Client: How does an antibody grip a surface crowded with carboxylates, which are costly to pull out of water, with only scattered basic and hydrophobic side chains among them? That is the problem at this site on the protein with UniProt accession O58714.

The target sequence is: MRVDLNSDLGESFGRYKLGLDEEVMKYITSANVACGWHAGDPLVMRKTVRLAKENDVQVGAHPGYPDLMGFGRRYMKLTPEEARNYILYQVGALYAFAKAEGLELQHVKPHGALYNAMVKEEDLARAVIEGILDFDKDLILVTLSNSRVADIAEEMGLKVAHEVFADRAYNPDGTLVPRGRPGAVIEDKEEIAERVISMVKDGGIRAINGEWVDLKVDTICVHGDNPKAVEITSYIRKVLEEEGVKIVPMKEFI

The starting antibody Fv is: VH: EVQLLESGGGLVQPGGSLRLSCAASGFTFSDYAMSWVRQAPGKGLEWVSSISGRGGKTYYADSVKGRFTISRDNSKNTLYLQMNSLRAEDTAVYYCAKDLRYYPSGYFDYWGQGTTVTVSS VL: QAVLTQPASLSASPGASASLTCTLRSGINVGTYWIYWYQQKPGSPPQYLLRYKSDSDKQQGSGVPSRFSGSKDASANAGILLISGLQSEDEADYYCMIWHSSAWVFGGGTKLTVL

In silico complex, binder last:
Amino acid sequence: MRVDLNSDLGESFGRYKLGLDEEVMKYITSANVACGWHAGDPLVMRKTVRLAKENDVQVGAHPGYPDLMGFGRRYMKLTPEEARNYILYQVGALYAFAKAEGLELQHVKPHGALYNAMVKEEDLARAVIEGILDFDKDLILVTLSNSRVADIAEEMGLKVAHEVFADRAYNPDGTLVPRGRPGAVIEDKEEIAERVISMVKDGGIRAINGEWVDLKVDTICVHGDNPKAVEITSYIRKVLEEEGVKIVPMKEFI
Amino acid sequence: EVQLLESGGGLVQPGGSLRLSCAASGFTFSDYAMSWVRQAPGKGLEWVSSISGRGGKTYYADSVKGRFTISRDNSKNTLYLQMNSLRAEDTAVYYCAKDLRYYPSGYFDYWGQGTTVTVSS
Amino acid sequence: QAVLTQPASLSASPGASASLTCTLRSGINVGTYWIYWYQQKPGSPPQYLLRYKSDSDKQQGSGVPSRFSGSKDASANAGILLISGLQSEDEADYYCMIWHSSAWVFGGGTKLTVL
């Protein structure tokens, strides 16, 4: 059994520091590096790419809505042409720093509200995928497991990694329960560990209402926002290794 | 070949305690959830308790909650049921059952022969 | 009041078909549940037969003959175990089971007699 571990990094901006990038980088295989629109700036982007290189972590673009004040978590209506070119621009911007460090990009994971909107809006999903294909057809799109977005990407010839979340409750239809709802976020590290093992070994999880949800598991989202999140990430990696799961970058098996 | 061998049954007075064991072989024990299911004489099946492959998640029937504790020792390939504060209605054959999944799913693909518990004054 | 209700007994002739029902109580919709079926012969532990949610979501136990099948009757709010081509060795107790309210719940069982 093989899985990738991914985390959002490079989210500092100017003098503001966000997250514990150096700590979480020790435990992941893929870094989703903010592209300067929802977070990050050119110095942060260069530093984060270099940190990933030093830790043998694969680099991907983490493009989002142009919403620094809202951290890319507020929905923005885009035309398909806007979405396509916003992705192309952001992926290209991160690629410049990857190239400067002698690296190629592995993947693209959309951020925040953009990620969620793609699950609901097929025209948006197609536009984002077109933007990725405009840049490099060999990139891997990271999107919600068993989503319509994953199907569209495959139809359009883009490689896809199915992403799961061990710390988030699922609806029976395979979507995530919105944050802020009772039970939407799982914080107990032992419960998170049980969930991630079930996702990998059983290919699924029980939804918030008790129904079983089938999940394809290529990559698991982990966090490095604060010391507790890094502790949980470290524990997830330890538990997966104890269960005989190989933790390798998604490019090795996608 | 999957094998499940229950032991530890016997005669006990009301209020007493008993620990059941289930020795497992023929599969990677820690990869699968395990369950206890009981059957009173001449009656139907009643689920008692389930435990995930690492033991991190447990479930209990309301009738046993607070009195019974399921556990497992993966280094010994053994499932346990600690039964405290036993009552006459706990009299049954207790089966050890293997789940097809790591997390309790109810897909009990293999069952042991059972061990008999009799609670009588 | 019982979560699952099964007839206590059913009789059928060799070569005929038997339809065993498992009725969910009012307020629980059969359409959203996996219905698990178990066979138990006298003096033996239960044996898994199959589970059924829909024609696209079903699973047969290993080595279970294809003459055993699952279905649902939505108007009766019931799961159904169909046994076709009855053989004398099909004489057994049959239990349905669901996951409900964080618990596995068995029906009371049906004794099938093959005459």

Consultant: Generally, it must replace the lost water with polar partners while covering the hydrophobic patches. Every structure and outcome here is a prediction from modeled complexes, and none is measured. Numbering runs sequentially along each chain, without an antibody scheme.

In the starting design, our initial reference, heavy Tyr102 in CDR-H3 lies against target Glu194, Ile197, Ser198 and Lys201. It hydrogen-bonds to that glutamate, as do heavy Ser52 and the heavy Gly56 backbone. Salt bridges join heavy Asp31 to target Lys201, heavy Arg54 to target Glu242 and Glu243, and light Lys53 to target Glu211.

Client: What happens with heavy Tyr107Asp + light Trp34Glu + light Ser102Tyr?

Consultant: This mutant probably scores below the reference, which stays. None of the original residues holds a steady target contact. Afterward, light Glu34 in CDR-L1 grazes target Arg206 and Trp212, while the other two remain uninvolved, so the contacts do not explain the likely loss.

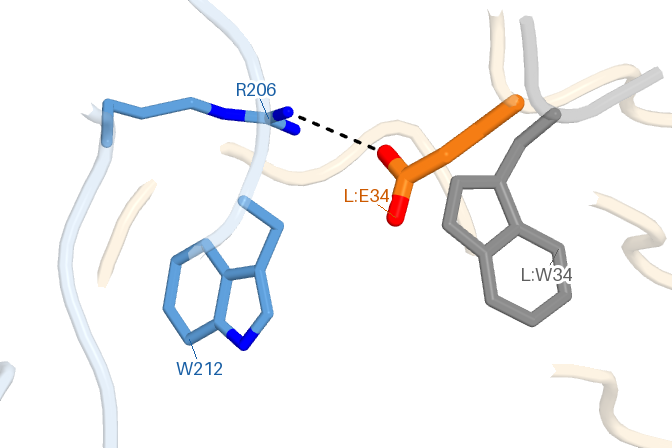
Light Trp34Glu is shown near target Arg206 and Trp212, with the old side chain gray, the new one orange and target residues blue. Throughout, dashed lines are the polar contacts of just the one model drawn; the text counts only contacts that most of the models share.

Client: What about heavy Ser30Lys + light Trp34Tyr?

Consultant: The pair is predicted to be neutral and is not kept. Neither old residue engages the target. Heavy Lys30 in CDR-H1 forms a salt bridge with target Glu243 but also approaches target Lys201, so attraction and repulsion may cancel. Light Tyr34 only brushes target Glu211 and Trp212.

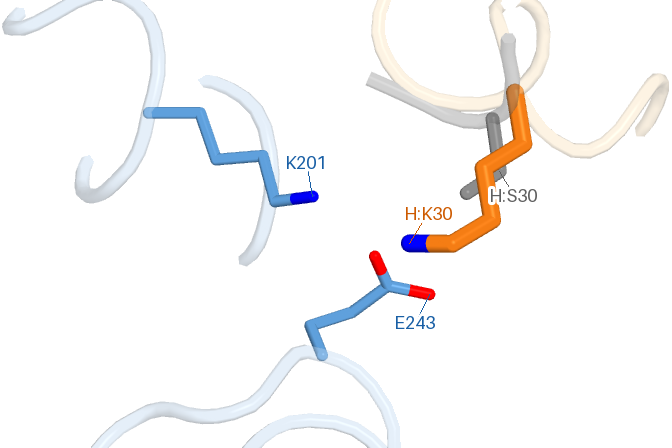
Heavy Ser30Lys is shown with target Lys201 and Glu243.

Client: And light Trp34Glu + light Ser102Tyr on their own?

Consultant: They score level with the reference, so it stands. Both positions go from no steady contact to a faint one, light Glu34 with target Trp212 and light Tyr102, in CDR-L3, with target Ile208. The first mutant differs only by heavy Tyr107Asp, which makes that substitution its likely liability, perhaps because the tyrosine supports CDR-H3.

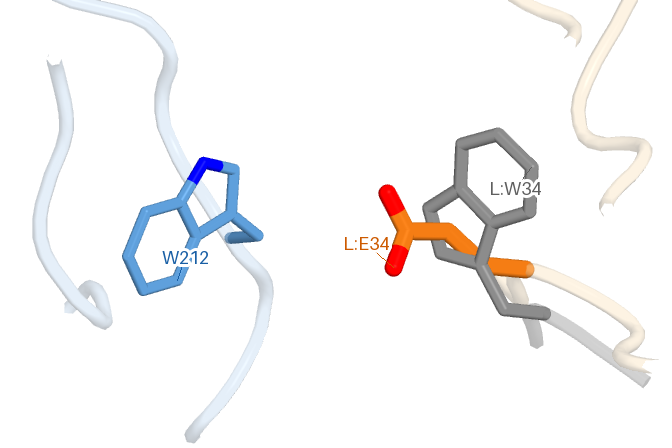
Light Trp34Glu is shown beside target Trp212.

Client: How does light Thr32Lys + light Trp34Gln + light Ser102Tyr fare?

Consultant: The prediction is neutral, leaving the reference unchanged. Light Lys32 skims target Glu211 just as the threonine does, and light Gln34 gains a glancing contact with target Trp212. Light Tyr102 now hydrogen-bonds to the backbone of target Ile208, but light Lys53 loses its salt bridge to target Glu211. Gain and loss may offset each other.

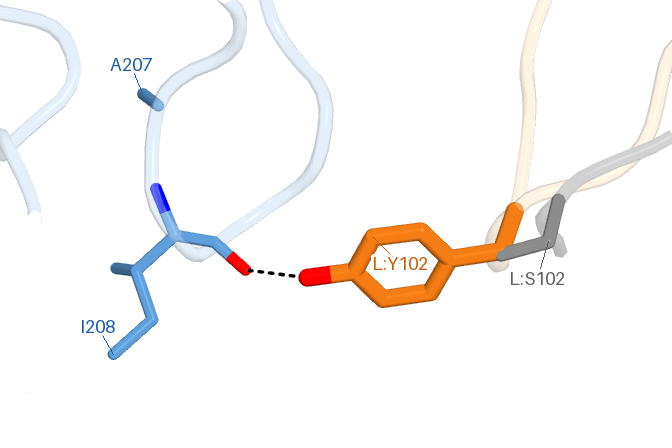
Light Ser102Tyr is shown with target Ala207 and Ile208.

Client: What of heavy Ser105Thr + light Trp34Glu + light Ser102Tyr?

Consultant: This mutant is predicted to be beneficial and becomes the reference. In CDR-H3, heavy Ser105 hardly reaches target Arg206, whereas threonine rests against target Trp212. Light Glu34 has no steady contact, and light Tyr102 grazes target Ile208. Since the light pair alone is neutral, the threonine makes the difference in this background, plausibly by laying its extra methyl group against the indole ring.

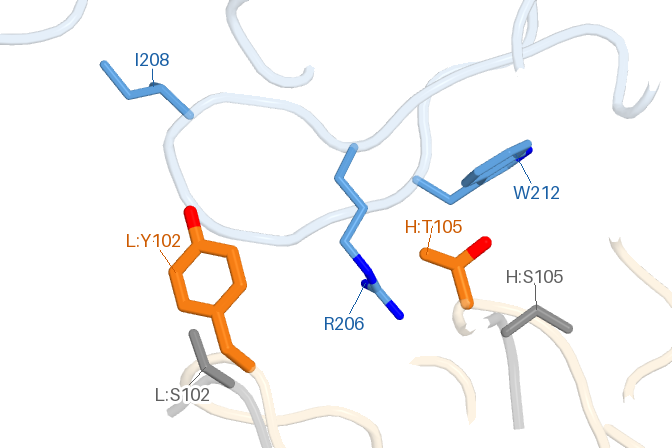
Heavy Ser105Thr + light Ser102Tyr is shown with target Arg206, Ile208 and Trp212.

Client: From there, what does heavy Gly55Ser + heavy Thr105Ser do?

Consultant: It scores far below the reference and is dropped. Beforehand, heavy Thr105 meets target Trp212 and heavy Gly55 has no steady contact; afterward, the antibody cannot be placed reliably. Reverting the threonine alone would merely restore the neutral light pair, so suspicion falls on heavy Gly55Ser. The CDR-H2 turn may need a backbone shape that glycine adopts more easily.

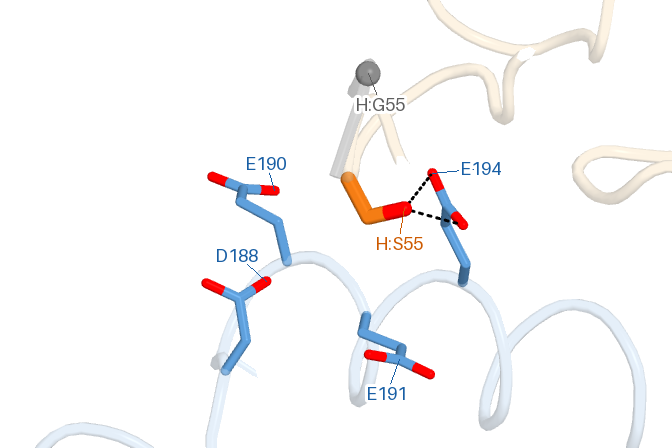
Heavy Gly55Ser is shown with the old binder laid onto the new pose, near target Asp188, Glu190, Glu191 and Glu194.

Client: And heavy Ser35His + heavy Thr105Ser + light Ser101Asp + light Tyr102Ser?

Consultant: That combination scores above the reference and replaces it. Heavy position 105 trades its packing against target Trp212 for a faint touch on target Arg206, and light position 102 leaves target Ile208. Heavy position 35 and light position 101 have no steady contact before or after, so the contacts do not account for the gain. Loop support might, but no single substitution can take the credit. Relative to the start, the reference now carries heavy Ser35His + light Trp34Glu + light Ser101Asp.

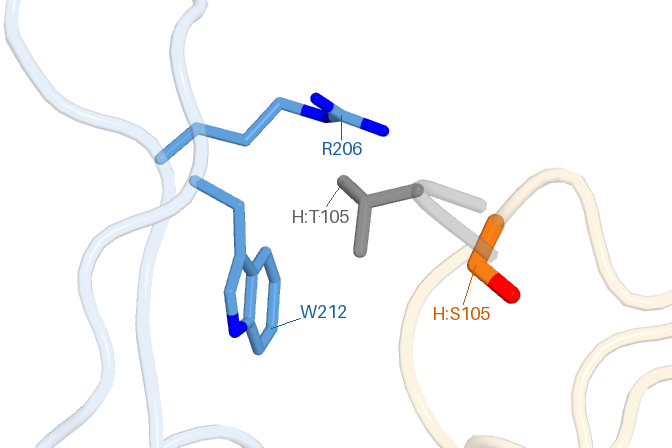
Heavy Thr105Ser is shown with target Arg206 and Trp212.

Client: What does heavy Ser105Thr do alone in this background?

Consultant: It is predicted to be slightly deleterious, so serine stays. The glancing contact with target Arg206 again gives way to packing against target Trp212, and heavy Tyr102 gains contact with target Ser198. The same tryptophan contact thus accompanies both a gain and a loss, suggesting that the value of threonine depends on the surrounding loops.

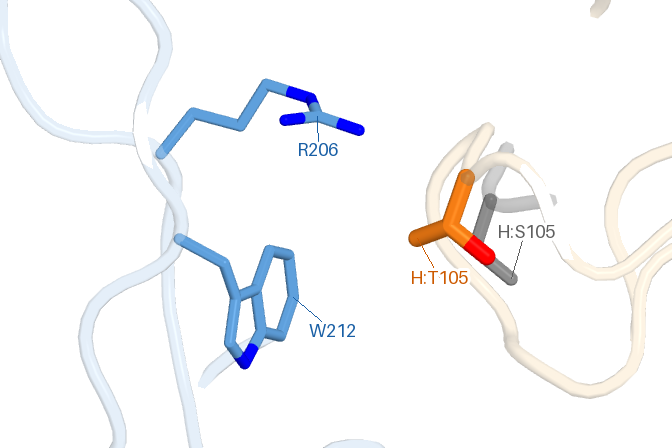
Heavy Ser105Thr is shown with target Arg206 and Trp212.

Client: How about light Ser102Asp?

Consultant: It scores slightly above the reference and is carried forward. Neither serine nor aspartate contacts the target steadily, and heavy Arg54 loses its salt bridge to target Glu242. The small benefit has no evident contact explanation and may reflect an indirect effect on CDR-L3.

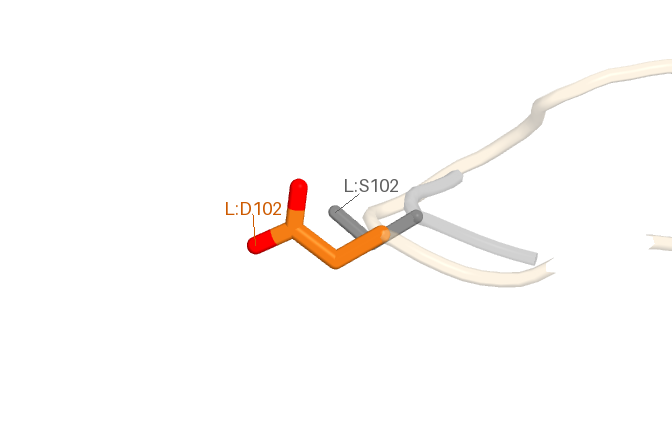
Light Ser102Asp is shown, with no target residue close enough to draw.

Client: What comes of heavy Ser52Arg + heavy Arg101Val + light Thr32Lys?

Consultant: This mutant is predicted to be strongly deleterious and is set aside. In the reference, heavy Ser52 hydrogen-bonds to target Glu194, heavy Arg101 lies against target Asp202 and Trp212, and light Thr32 sits against target Glu211. The mutant has no trustworthy modeled placement to compare. Arginine may be too bulky for the serine's space, and valine too short to replace the arginine, but their effects cannot be separated.

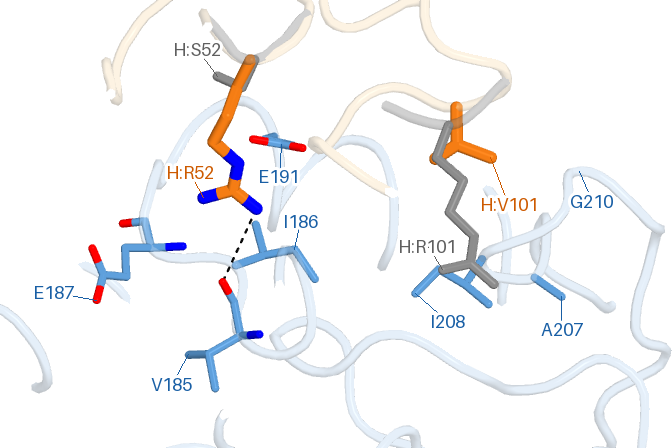
Heavy Ser52Arg + heavy Arg101Val is shown with the old binder laid onto the new pose, near target Val185, Ile186, Glu187, Glu191, Ala207, Ile208 and Gly210.

Client: And heavy Lys57Arg + light Asp101Ser?

Consultant: It scores slightly below the reference, which holds. In CDR-H2, heavy Arg57 keeps the lysine's packing against target Glu194 and adds a salt bridge to target Glu191, while heavy Arg54 regains its bridge to target Glu242. Light position 101 has no steady contact either way. The new ion pairs may not repay the cost of shedding water, or the lost aspartate may matter indirectly.

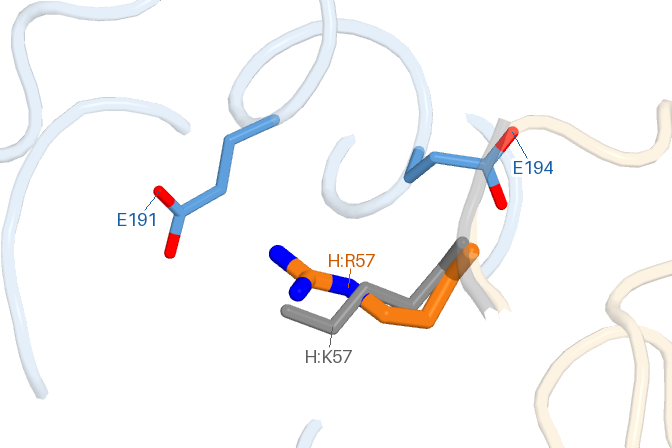
Heavy Lys57Arg is shown with target Glu191 and Glu194.

Client: What is the prediction for heavy Ser30Asn + light Asp102Asn?

Consultant: It is neutral, and neither substitution is retained. Heavy Asn30 turns the serine's faint contact with target Glu243 into a hydrogen bond, while light position 102 stays unengaged. Heavy Arg54 bridges to target Glu242 and heavy Tyr102 meets target Ser198, yet these additions bring no net predicted benefit.

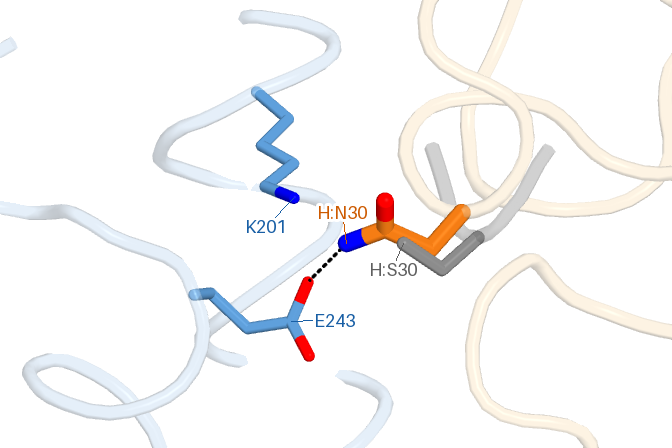
Heavy Ser30Asn is shown with target Lys201 and Glu243.

Client: How does light His100Pro + light Asp102Ser compare?

Consultant: It is predicted to be deleterious, so the reference remains. Neither position contacts the target steadily before or after, but the interface shifts. Light Glu34 gains a salt bridge to target Arg206, as does heavy Arg54 to target Glu242. Meanwhile heavy Arg101 nears the like charge of target Arg206, heavy Lys57 loses its packing against target Glu194, and light Thr32 loses its own against target Glu211. Removing the aspartate alone costs only a little, so proline probably adds to the loss, perhaps by reshaping CDR-L3.

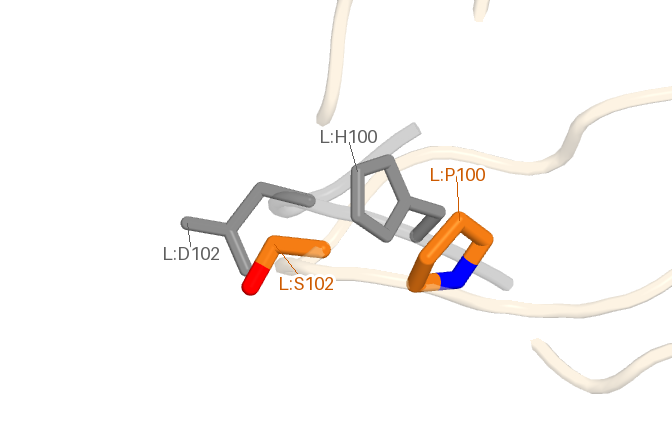
Light His100Pro + light Asp102Ser is shown, with no target residue near enough to draw.

Client: And heavy Tyr59Trp + light Asp102Ser?

Consultant: This pair scores below the reference and is not adopted. Both positions lack steady target contacts in either form. Heavy Arg54 gains packing against target Glu194 and heavy Tyr102 against target Ser198, and heavy Asp31 moves clear of target Glu243. However, heavy Gly56 loses its backbone hydrogen bond to target Glu194, and heavy Arg101 approaches target Arg206. The larger ring may displace CDR-H2, compounding the small cost of losing the aspartate.

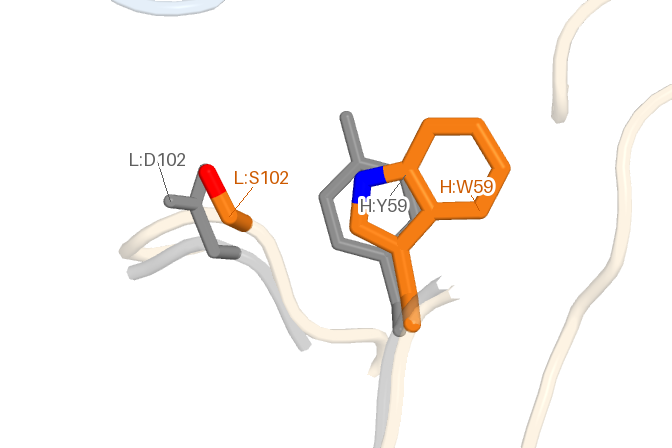
Heavy Tyr59Trp + light Asp102Ser is shown, with no target residue within drawing range.

Client: Which design comes out best overall?

Consultant: The one carrying heavy Ser35His + light Trp34Glu + light Ser101Asp + light Ser102Asp. It scores far above the start and has a confidently modeled interface, although none of these residues is among its main contacts.

Its sequence is: VH: EVQLLESGGGLVQPGGSLRLSCAASGFTFSDYAMHWVRQAPGKGLEWVSSISGRGGKTYYADSVKGRFTISRDNSKNTLYLQMNSLRAEDTAVYYCAKDLRYYPSGYFDYWGQGTTVTVSS VL: QAVLTQPASLSASPGASASLTCTLRSGINVGTYEIYWYQQKPGSPPQYLLRYKSDSDKQQGSGVPSRFSGSKDASANAGILLISGLQSEDEADYYCMIWHDDAWVFGGGTKLTVL

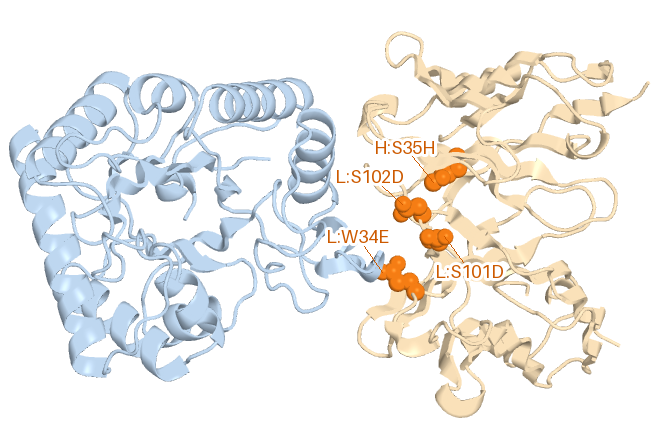
The whole final complex is shown with the target pale blue, the binder pale orange and side chains that differ from the start as orange spheres.

Client: So what does this target want from a binder?

Consultant: The predictions favor an aromatic center with polar partners around it. Heavy Tyr102 and Tyr103 cover the helix bearing target Ile197, Ser198 and Lys201, and their backbones hydrogen-bond to target Asp202. Target Glu194 takes hydrogen bonds from heavy Tyr102, the small heavy Ser52 and the heavy Gly56 backbone. Long or broad side chains supply packing: heavy Arg54 on target Ile197 and Val239, heavy Arg101 on target Asp202 and Trp212, and light Trp99 on target Arg206. Complementary charges pair heavy Asp31 with target Lys201 and light Lys53 with target Glu211.

Behind these contacts, the predictions favor heavy His35 together with acidic residues at light positions 34, 101 and 102. They caution against replacing heavy Gly55 and, more tentatively, heavy Tyr107 or Arg101, and against extra bulk at heavy positions 52 and 59 or proline at light position 100, though all these warnings come from combined substitutions. Extra salt bridges to the target's glutamates bring no dependable predicted gain, so the models favor preserving the central loops and their hydrogen bonds over adding positive charge.